# Optimizing a Nanobody Against a Bacterial Antitoxin

The target is an addiction module antitoxin from Bacteria; the sequence shown may be one domain of it.

Target sequence: MAKYKITVTKTAEKTLFRLPKEIIPKIIAAIQALADNPYPSGCRKLSGHENIFRIRVQTYRIIYEVVKDTIEIIVLKVGHRKDVYR

Starting nanobody, the first parent sequence: EVQLVESGGGLVQPGGSLRLSCAASGRTSGAVLVGWYRQAPGKGRELVAGILVLTGSTGYADSVKGRFTISRDNAKNTLYLQMNSLRPEDTAVYYCAFLFYDPDSEGGRSYDYWGQGTLVTVSS

The two are predicted to dock like this:
């Protein structure tokens, strides 16, 4: 099985480094797991987008795009559920 | 199981430069973030610079962006922080940190390892 390549946008990286220390490893681990399974249990497709999904880590959300043609995951946004959809 | 030893701190005038080193030993594979934190007197520890191990991407606190550069030599298992244009507000104890996530412990748990810290004093 092909592993997906993970890319994190500069916007998502910036937010990730500002999160509480306790959650950062959990967020990174969830992102890493997408390489093996782009559609983990509990992922949801974002309304209005065919290839953009969201996963949850506690009160935080990870918004990502799956690019099947290049076998790539692009992490678009990371943030608290109150902020991440804006 | 991970030992971290910082070095390179000292007293420097504003505008000066220092290079911090962190020698890591033990089981460093599996770290998800490696980086530098700092703690000023009476304050909590804050992330200064980090490397996402998965991508190699670097991130910086806004207060140090453009002045500090993090790098890693995986062959020497050493993490560096180049600090330029130092300001009095950069005065702190600087800690090297390796952050881990263990999915097998009860419900998944974060672990972290820290060095003893190296003091940086920026004083006019």

Every verdict on binding below is a prediction resting on a modeled interface, and the structures are computed too; nothing here has been measured.

1. Round 1 makes a single mutation, G108K, in CDR3, the third of the binder's variable loops. G108 only grazes K26 of the target. If G108K were made, binding of this binder to the target would probably be untouched, so the parent sequence stays as it is. K108 still does no more than graze target K26. Lysine brings length and positive charge, but K26 is positive as well, so there is little reason to expect a new attraction between them.

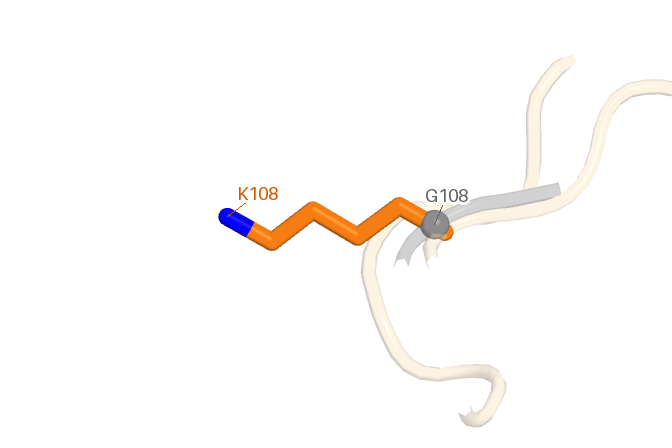
G108K on the binder, with the old side chain in gray and the new one in orange; target residues would be blue, but none is close enough to be drawn. The close-ups each come from a single predicted structure, whose polar contacts are dashed; the text goes by what most predictions agree on, which may be fewer bonds.

2. Round 2 combines three mutations: L54I in CDR2, and Y101W and S110M in CDR3. In the parent sequence, L54 rests against target I6 and Q32, and Y101 lies against target P25, K26 and A29. S110 touches target P25, and its side chain hydrogen-bonds to the backbone of target E22. Following L54I, Y101W and S110M, this binder is predicted to bind the target more weakly, and the parent sequence is kept. The model does not place the mutated interface reliably, so no new contacts can be read. One plausible factor is that methionine cannot replace serine's hydrogen bond, but the three changes cannot be separated.

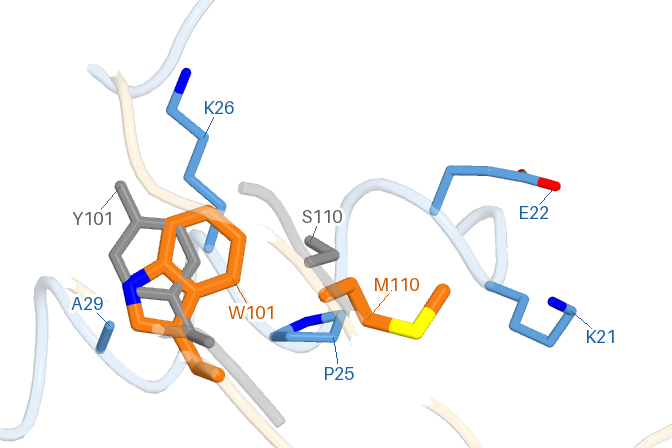
Y101W and S110M on the binder, near target residues K21, E22, P25, K26 and A29.

3. Round 3 also makes three mutations: T58H in CDR2, and S110K and D112F in CDR3. T58 lightly touches target E13 and F17, S110 makes the contacts described in round 2, and D112 forms a salt bridge with target K21. The variant carrying T58H, S110K and D112F fares as follows: it is predicted to bind the target far worse, and the parent sequence does not change. Again the modeled placement is too uncertain to give contacts. Phenylalanine has no charge with which to pair with K21, which may be part of the loss, though the round does not isolate it.

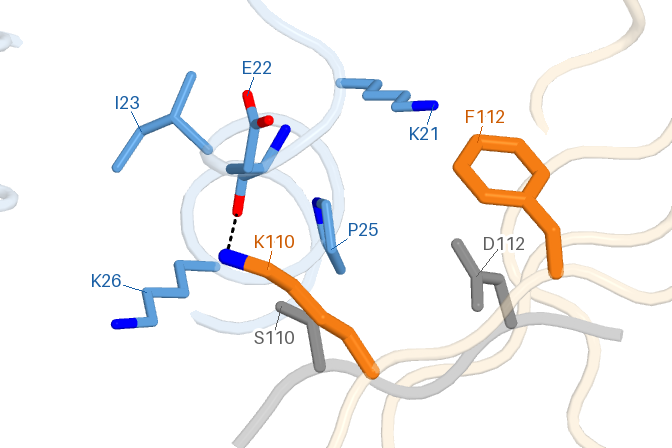
S110K and D112F on the binder, near target residues K21, E22, I23, P25 and K26.

4. Round 4 tests V53P in CDR2. V53 has no lasting contact with the target. The V53P variant shows improved predicted binding to the target, and P53 is carried forward in the parent sequence. P53 makes no lasting contact either, so the gain does not come from a new touch at this position. Proline is more rigid than valine, and it may help hold the loop in a useful shape, but the contacts alone do not explain the result.

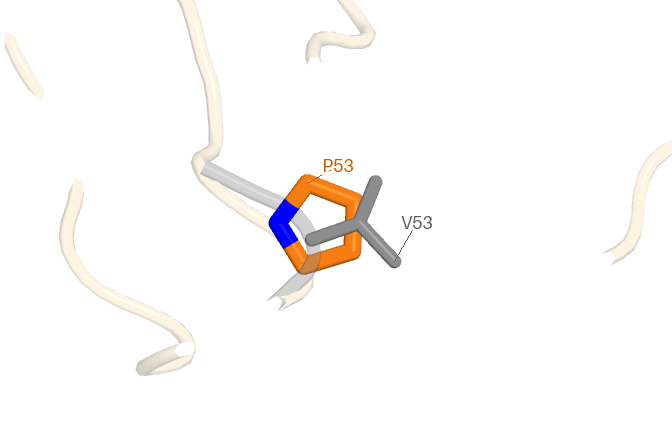
V53P on the binder, with no target residue close enough to be drawn.

5. Round 5 tests L99I in CDR3, where L99 sits against target P25. Affinity annotation (L99I): a predicted decline from the parent sequence, which therefore keeps L99. I99 still rests against target P25, and the binder's S57 now also lies against target E13, in addition to its hydrogen bond there. The contact list thus offers no clear cause. Isoleucine is as greasy as leucine but branches closer to the backbone, so a poorer fit in shape is a reasonable guess.

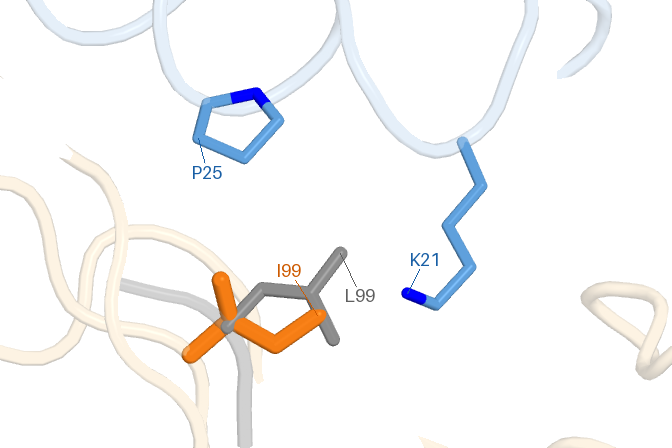
L99I on the binder, beside target residues K21 and P25.

6. Round 6 joins three mutations: G30S in CDR1, and Y101F and D104E in CDR3. G30 and D104 have no lasting contact with the target, while Y101 covers target P25, K26 and A29. Variant G30S, Y101F, D104E behaves, in prediction, as an improved binder, and all three mutations enter the parent sequence. F101 keeps the same three target neighbors, and S30 and E104 remain without lasting contacts. Phenylalanine keeps tyrosine's aromatic ring and drops its polar hydroxyl, which may suit this contact, but the gain belongs to the trio and not to any one member.

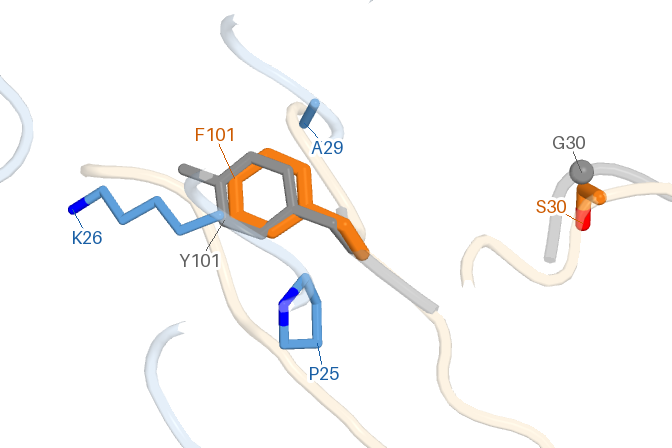
Y101F and G30S on the binder, with target residues P25, K26 and A29.

7. Round 7 makes G59F, just after CDR2's T58, together with G107D and D112Y in CDR3. G59 lightly touches target F17, G107 hydrogen-bonds to target K26 through its own backbone, and D112 holds its salt bridge with target K21. If G59F, G107D and D112Y were made, binding of this binder to the target would probably be severely compromised; the parent sequence stands. The model gives no dependable placement for the new side chains. Tyrosine, like the phenylalanine of round 3, lacks the negative charge that pairs with K21, but the bulk added at position 59 could matter as much.

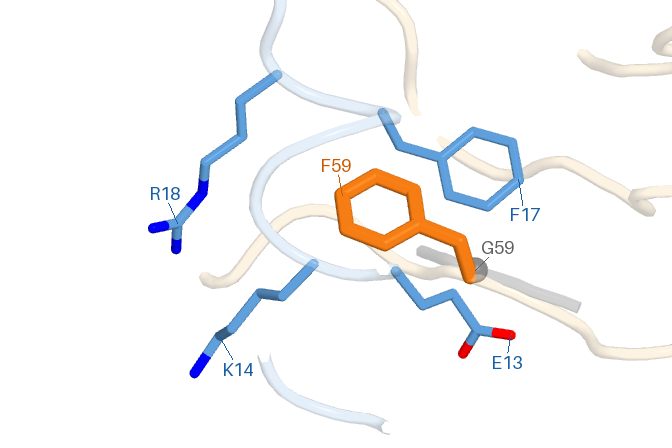
G59F on the binder, near target residues E13, K14, F17 and R18.

8. Round 8 tests E106D in CDR3. E106 has no lasting contact with the target. Following E106D, this binder is predicted to bind the target as strongly as before, and the parent sequence keeps E106. D106 likewise makes no lasting contact. Both residues are negatively charged and differ only modestly in length, so a neutral result at a position away from the target is unsurprising.

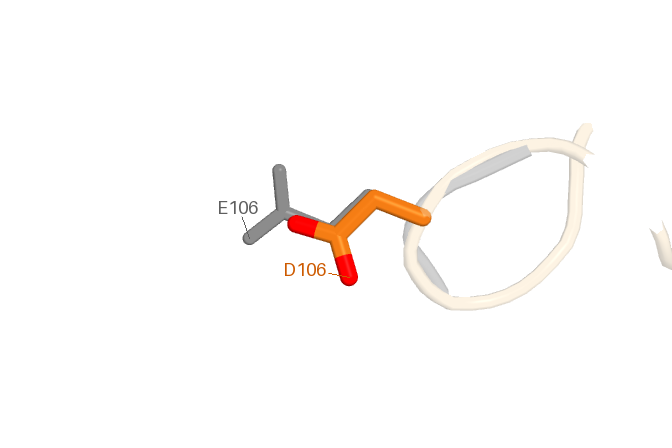
E106D on the binder, with no target residue close enough to be drawn.

9. Round 9 tests L52Y in CDR2, where L52 presses against target L16 and I28. The L52Y variant fares as follows: it is predicted to bind the target far worse, so L52 remains in the parent sequence. Y52 keeps both neighbors, and its side chain gains a hydrogen bond to the backbone of target F17. Elsewhere, however, the binder's L33 loses target F17, and S110 loses its hydrogen bond to the backbone of target E22. Tyrosine is larger than leucine, so it may push the surrounding contacts out of place, at a cost one new hydrogen bond does not repay.

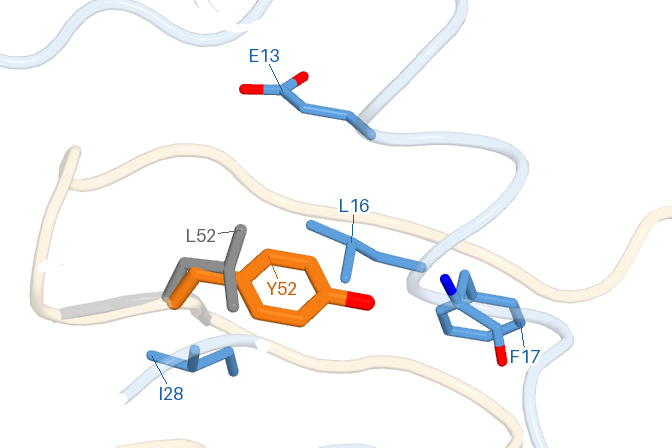
L52Y on the binder, among target residues E13, L16, F17 and I28.

10. Round 10 tests S57G in CDR2, where S57 hydrogen-bonds with target E13. The S57G variant shows greatly improved predicted binding to the target, and G57 joins the parent sequence. G57 merely skims target E13 and F17, yet the binder's T55 now forms a hydrogen bond with E13, and L54 gains a contact with target I31. Glycine is the smallest and most flexible residue, so it may let the loop settle into a position where its neighbors do more of the work.

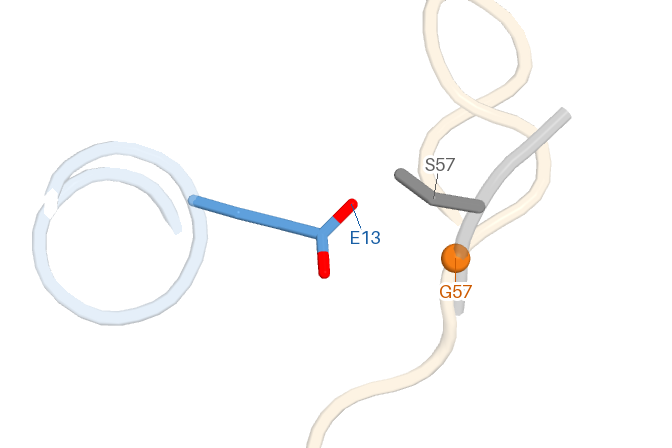
S57G on the binder, beside target residue E13.

11. Round 11 tests I51F in CDR2. I51 makes only slight contact with target F17. Affinity annotation (I51F): no predicted departure from the parent sequence, which keeps I51. F51 makes the same slight contact with F17. One greasy side chain replaces another at the edge of the interface, so the added aromatic ring seems to find little to press against.

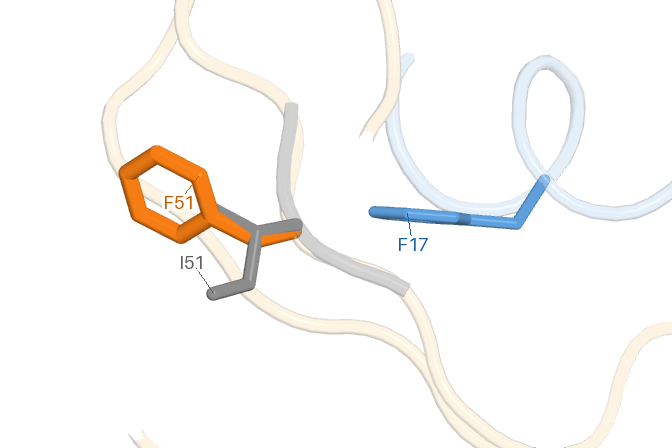
I51F on the binder, beside target residue F17.

12. Round 12 combines P53V and L54F in CDR2 with F101Y in CDR3; P53V and F101Y restore the starting residues. P53 has no lasting target contact, L54 sits against target I31, and F101 covers target P25, K26 and A29. Variant P53V, L54F, F101Y behaves, in prediction, as a compromised binder, and the parent sequence is kept. V53 still touches nothing lastingly, and Y101 keeps all three neighbors. F54 reaches more of the target: V8, I28, I31 and Q32. More contact evidently does not guarantee better predicted binding. The larger ring may fit at some strain, but the two reversions could equally carry the loss.

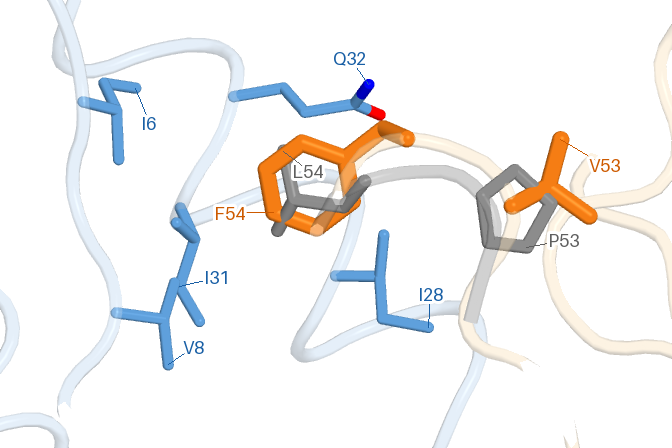
L54F and P53V on the binder, near target residues I6, V8, I28, I31 and Q32.

13. Round 13 tests G50S at the start of CDR2, where G50 just meets target F17. If G50S were made, binding of this binder to the target would probably be severely compromised, and G50 stays in the parent sequence. S50 now lies firmly against F17, but the binder's L47 loses its own contact with F17, and S110 loses its hydrogen bond to the backbone of target E22. Even a small side chain needs room, and serine may be taking up space that L47 needs.

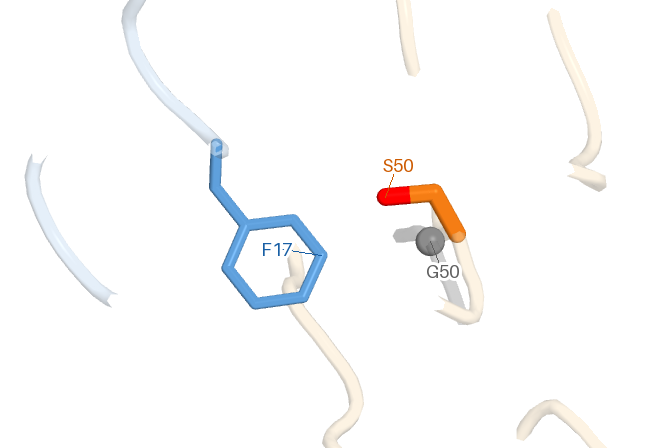
G50S on the binder, beside target residue F17.

14. Round 14 combines I51L in CDR2 with L99F and G108P in CDR3. I51 slightly touches target F17, L99 rests against target K21 and P25, and G108 grazes target K26. Following I51L, L99F and G108P, this binder is predicted to bind the target far more weakly, so the parent sequence is unchanged. L51 keeps its slight touch, F99 keeps P25 but loses K21, and P108 has no lasting contact. The binder's L52 also loses target L16, L54 loses I31, and S110 loses the backbone of E22. The bulkier ring at 99 may disturb its surroundings, but the round cannot assign the damage.

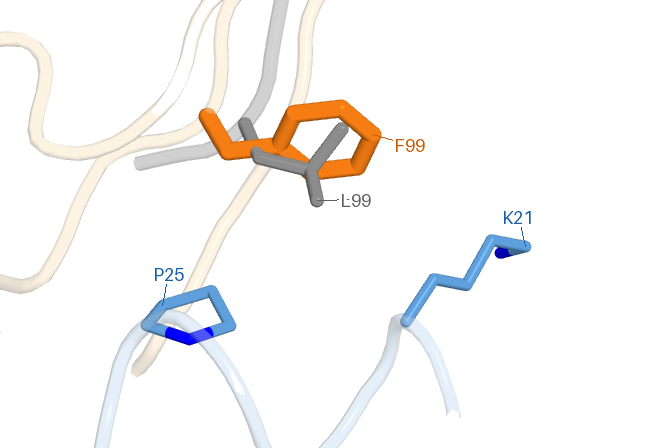
L99F on the binder, beside target residues K21 and P25.

15. Round 15 combines G57A in CDR2 with G108H and D112N in CDR3. G57 skims target E13 and F17, G108 grazes target K26, and D112 forms its salt bridge with target K21. The variant with G57A, G108H and D112N fares as follows: it is predicted to bind the target far worse, and the parent sequence stands. A57 and H108 touch the target as lightly as before, while N112 has only slight contact with K21 and P25. The binder's L33 gains target I28, but L54 loses I31, and T55 loses both V8 and its hydrogen bond with E13. Asparagine is uncharged and cannot keep the salt bridge, a likely but unisolated contributor.

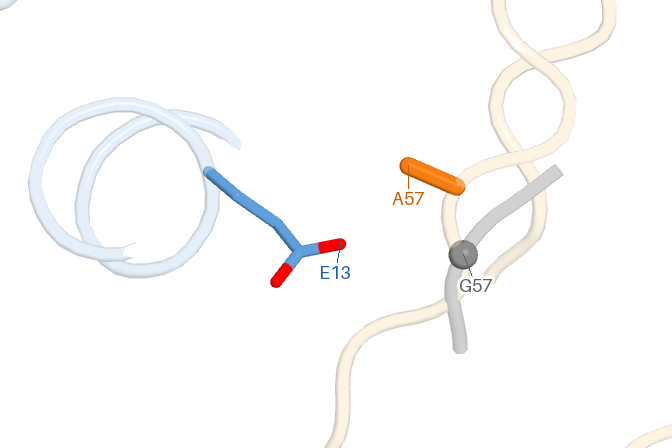
G57A on the binder, beside target residue E13.

16. Round 16 tests G108E in CDR3, where G108 grazes target K26. The G108E variant shows reduced predicted binding to the target, and G108 is retained. E108 still only grazes K26, so its negative charge gains no firm partner in that lysine. Meanwhile the binder's S110 loses its hydrogen bond to the backbone of target E22, which may account for some of the decline.

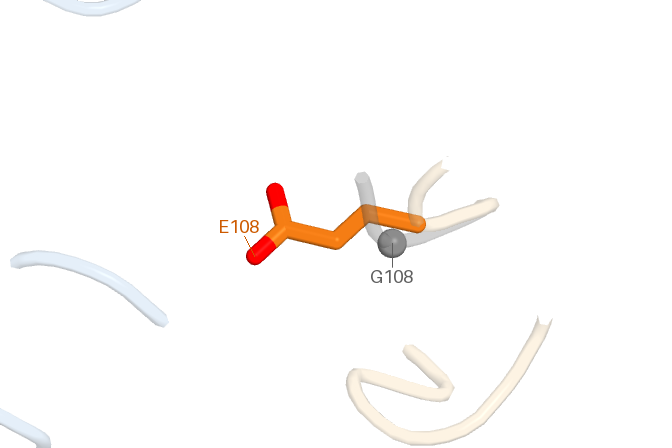
G108E on the binder, with no target residue close enough to be drawn.

The overall best is therefore the parent sequence from round 10, which carries G30S, V53P, S57G, Y101F and D104E. It is predicted to bind far better than the starting nanobody.

Final sequence: EVQLVESGGGLVQPGGSLRLSCAASGRTSSAVLVGWYRQAPGKGRELVAGILPLTGGTGYADSVKGRFTISRDNAKNTLYLQMNSLRPEDTAVYYCAFLFFDPESEGGRSYDYWGQGTLVTVSS

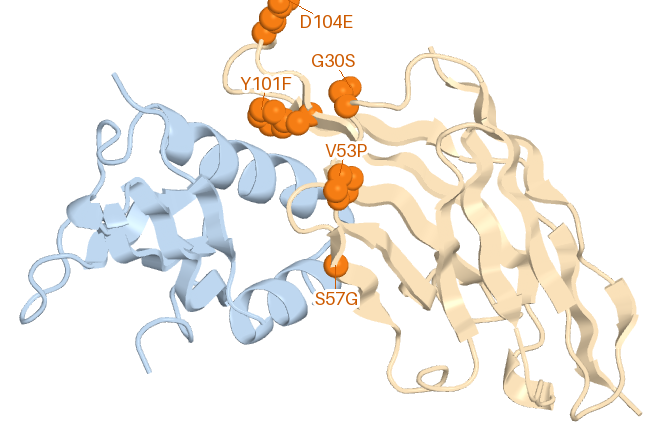
The whole final complex, with the target in pale blue, the binder in pale orange, and the side chains that differ from the start as orange spheres.

What do the predictions favor against this target? They favor a greasy center with charged and polar contacts around it. The binder's L33, L47 and L52 meet target F17 and its neighbors, and leucine at 52 is clearly preferred to tyrosine. At 99, leucine is preferred to isoleucine, and phenylalanine appears only in a losing combination. Position 101 calls for an aromatic ring over target P25, K26 and A29; phenylalanine is the favored choice, though never tested alone.

Around that center, D112 should probably stay negative to pair with target K21: every replacement sits in a losing combination. D62 makes a similar pairing with target R18, but is never varied. S110 is worth keeping for its hydrogen bond to the backbone of target E22, which disappears in several of the weaker variants.

The loops also need room. Glycine is strongly favored at 57 and preferred to serine at 50, while proline helps at 53 without touching the target. At 108, lysine is tolerated and glutamate is not favored. The predictions advise against adding bulk beside F17 where the fit is already close, giving up the charge at 112, or judging a mutation only by the contacts it adds.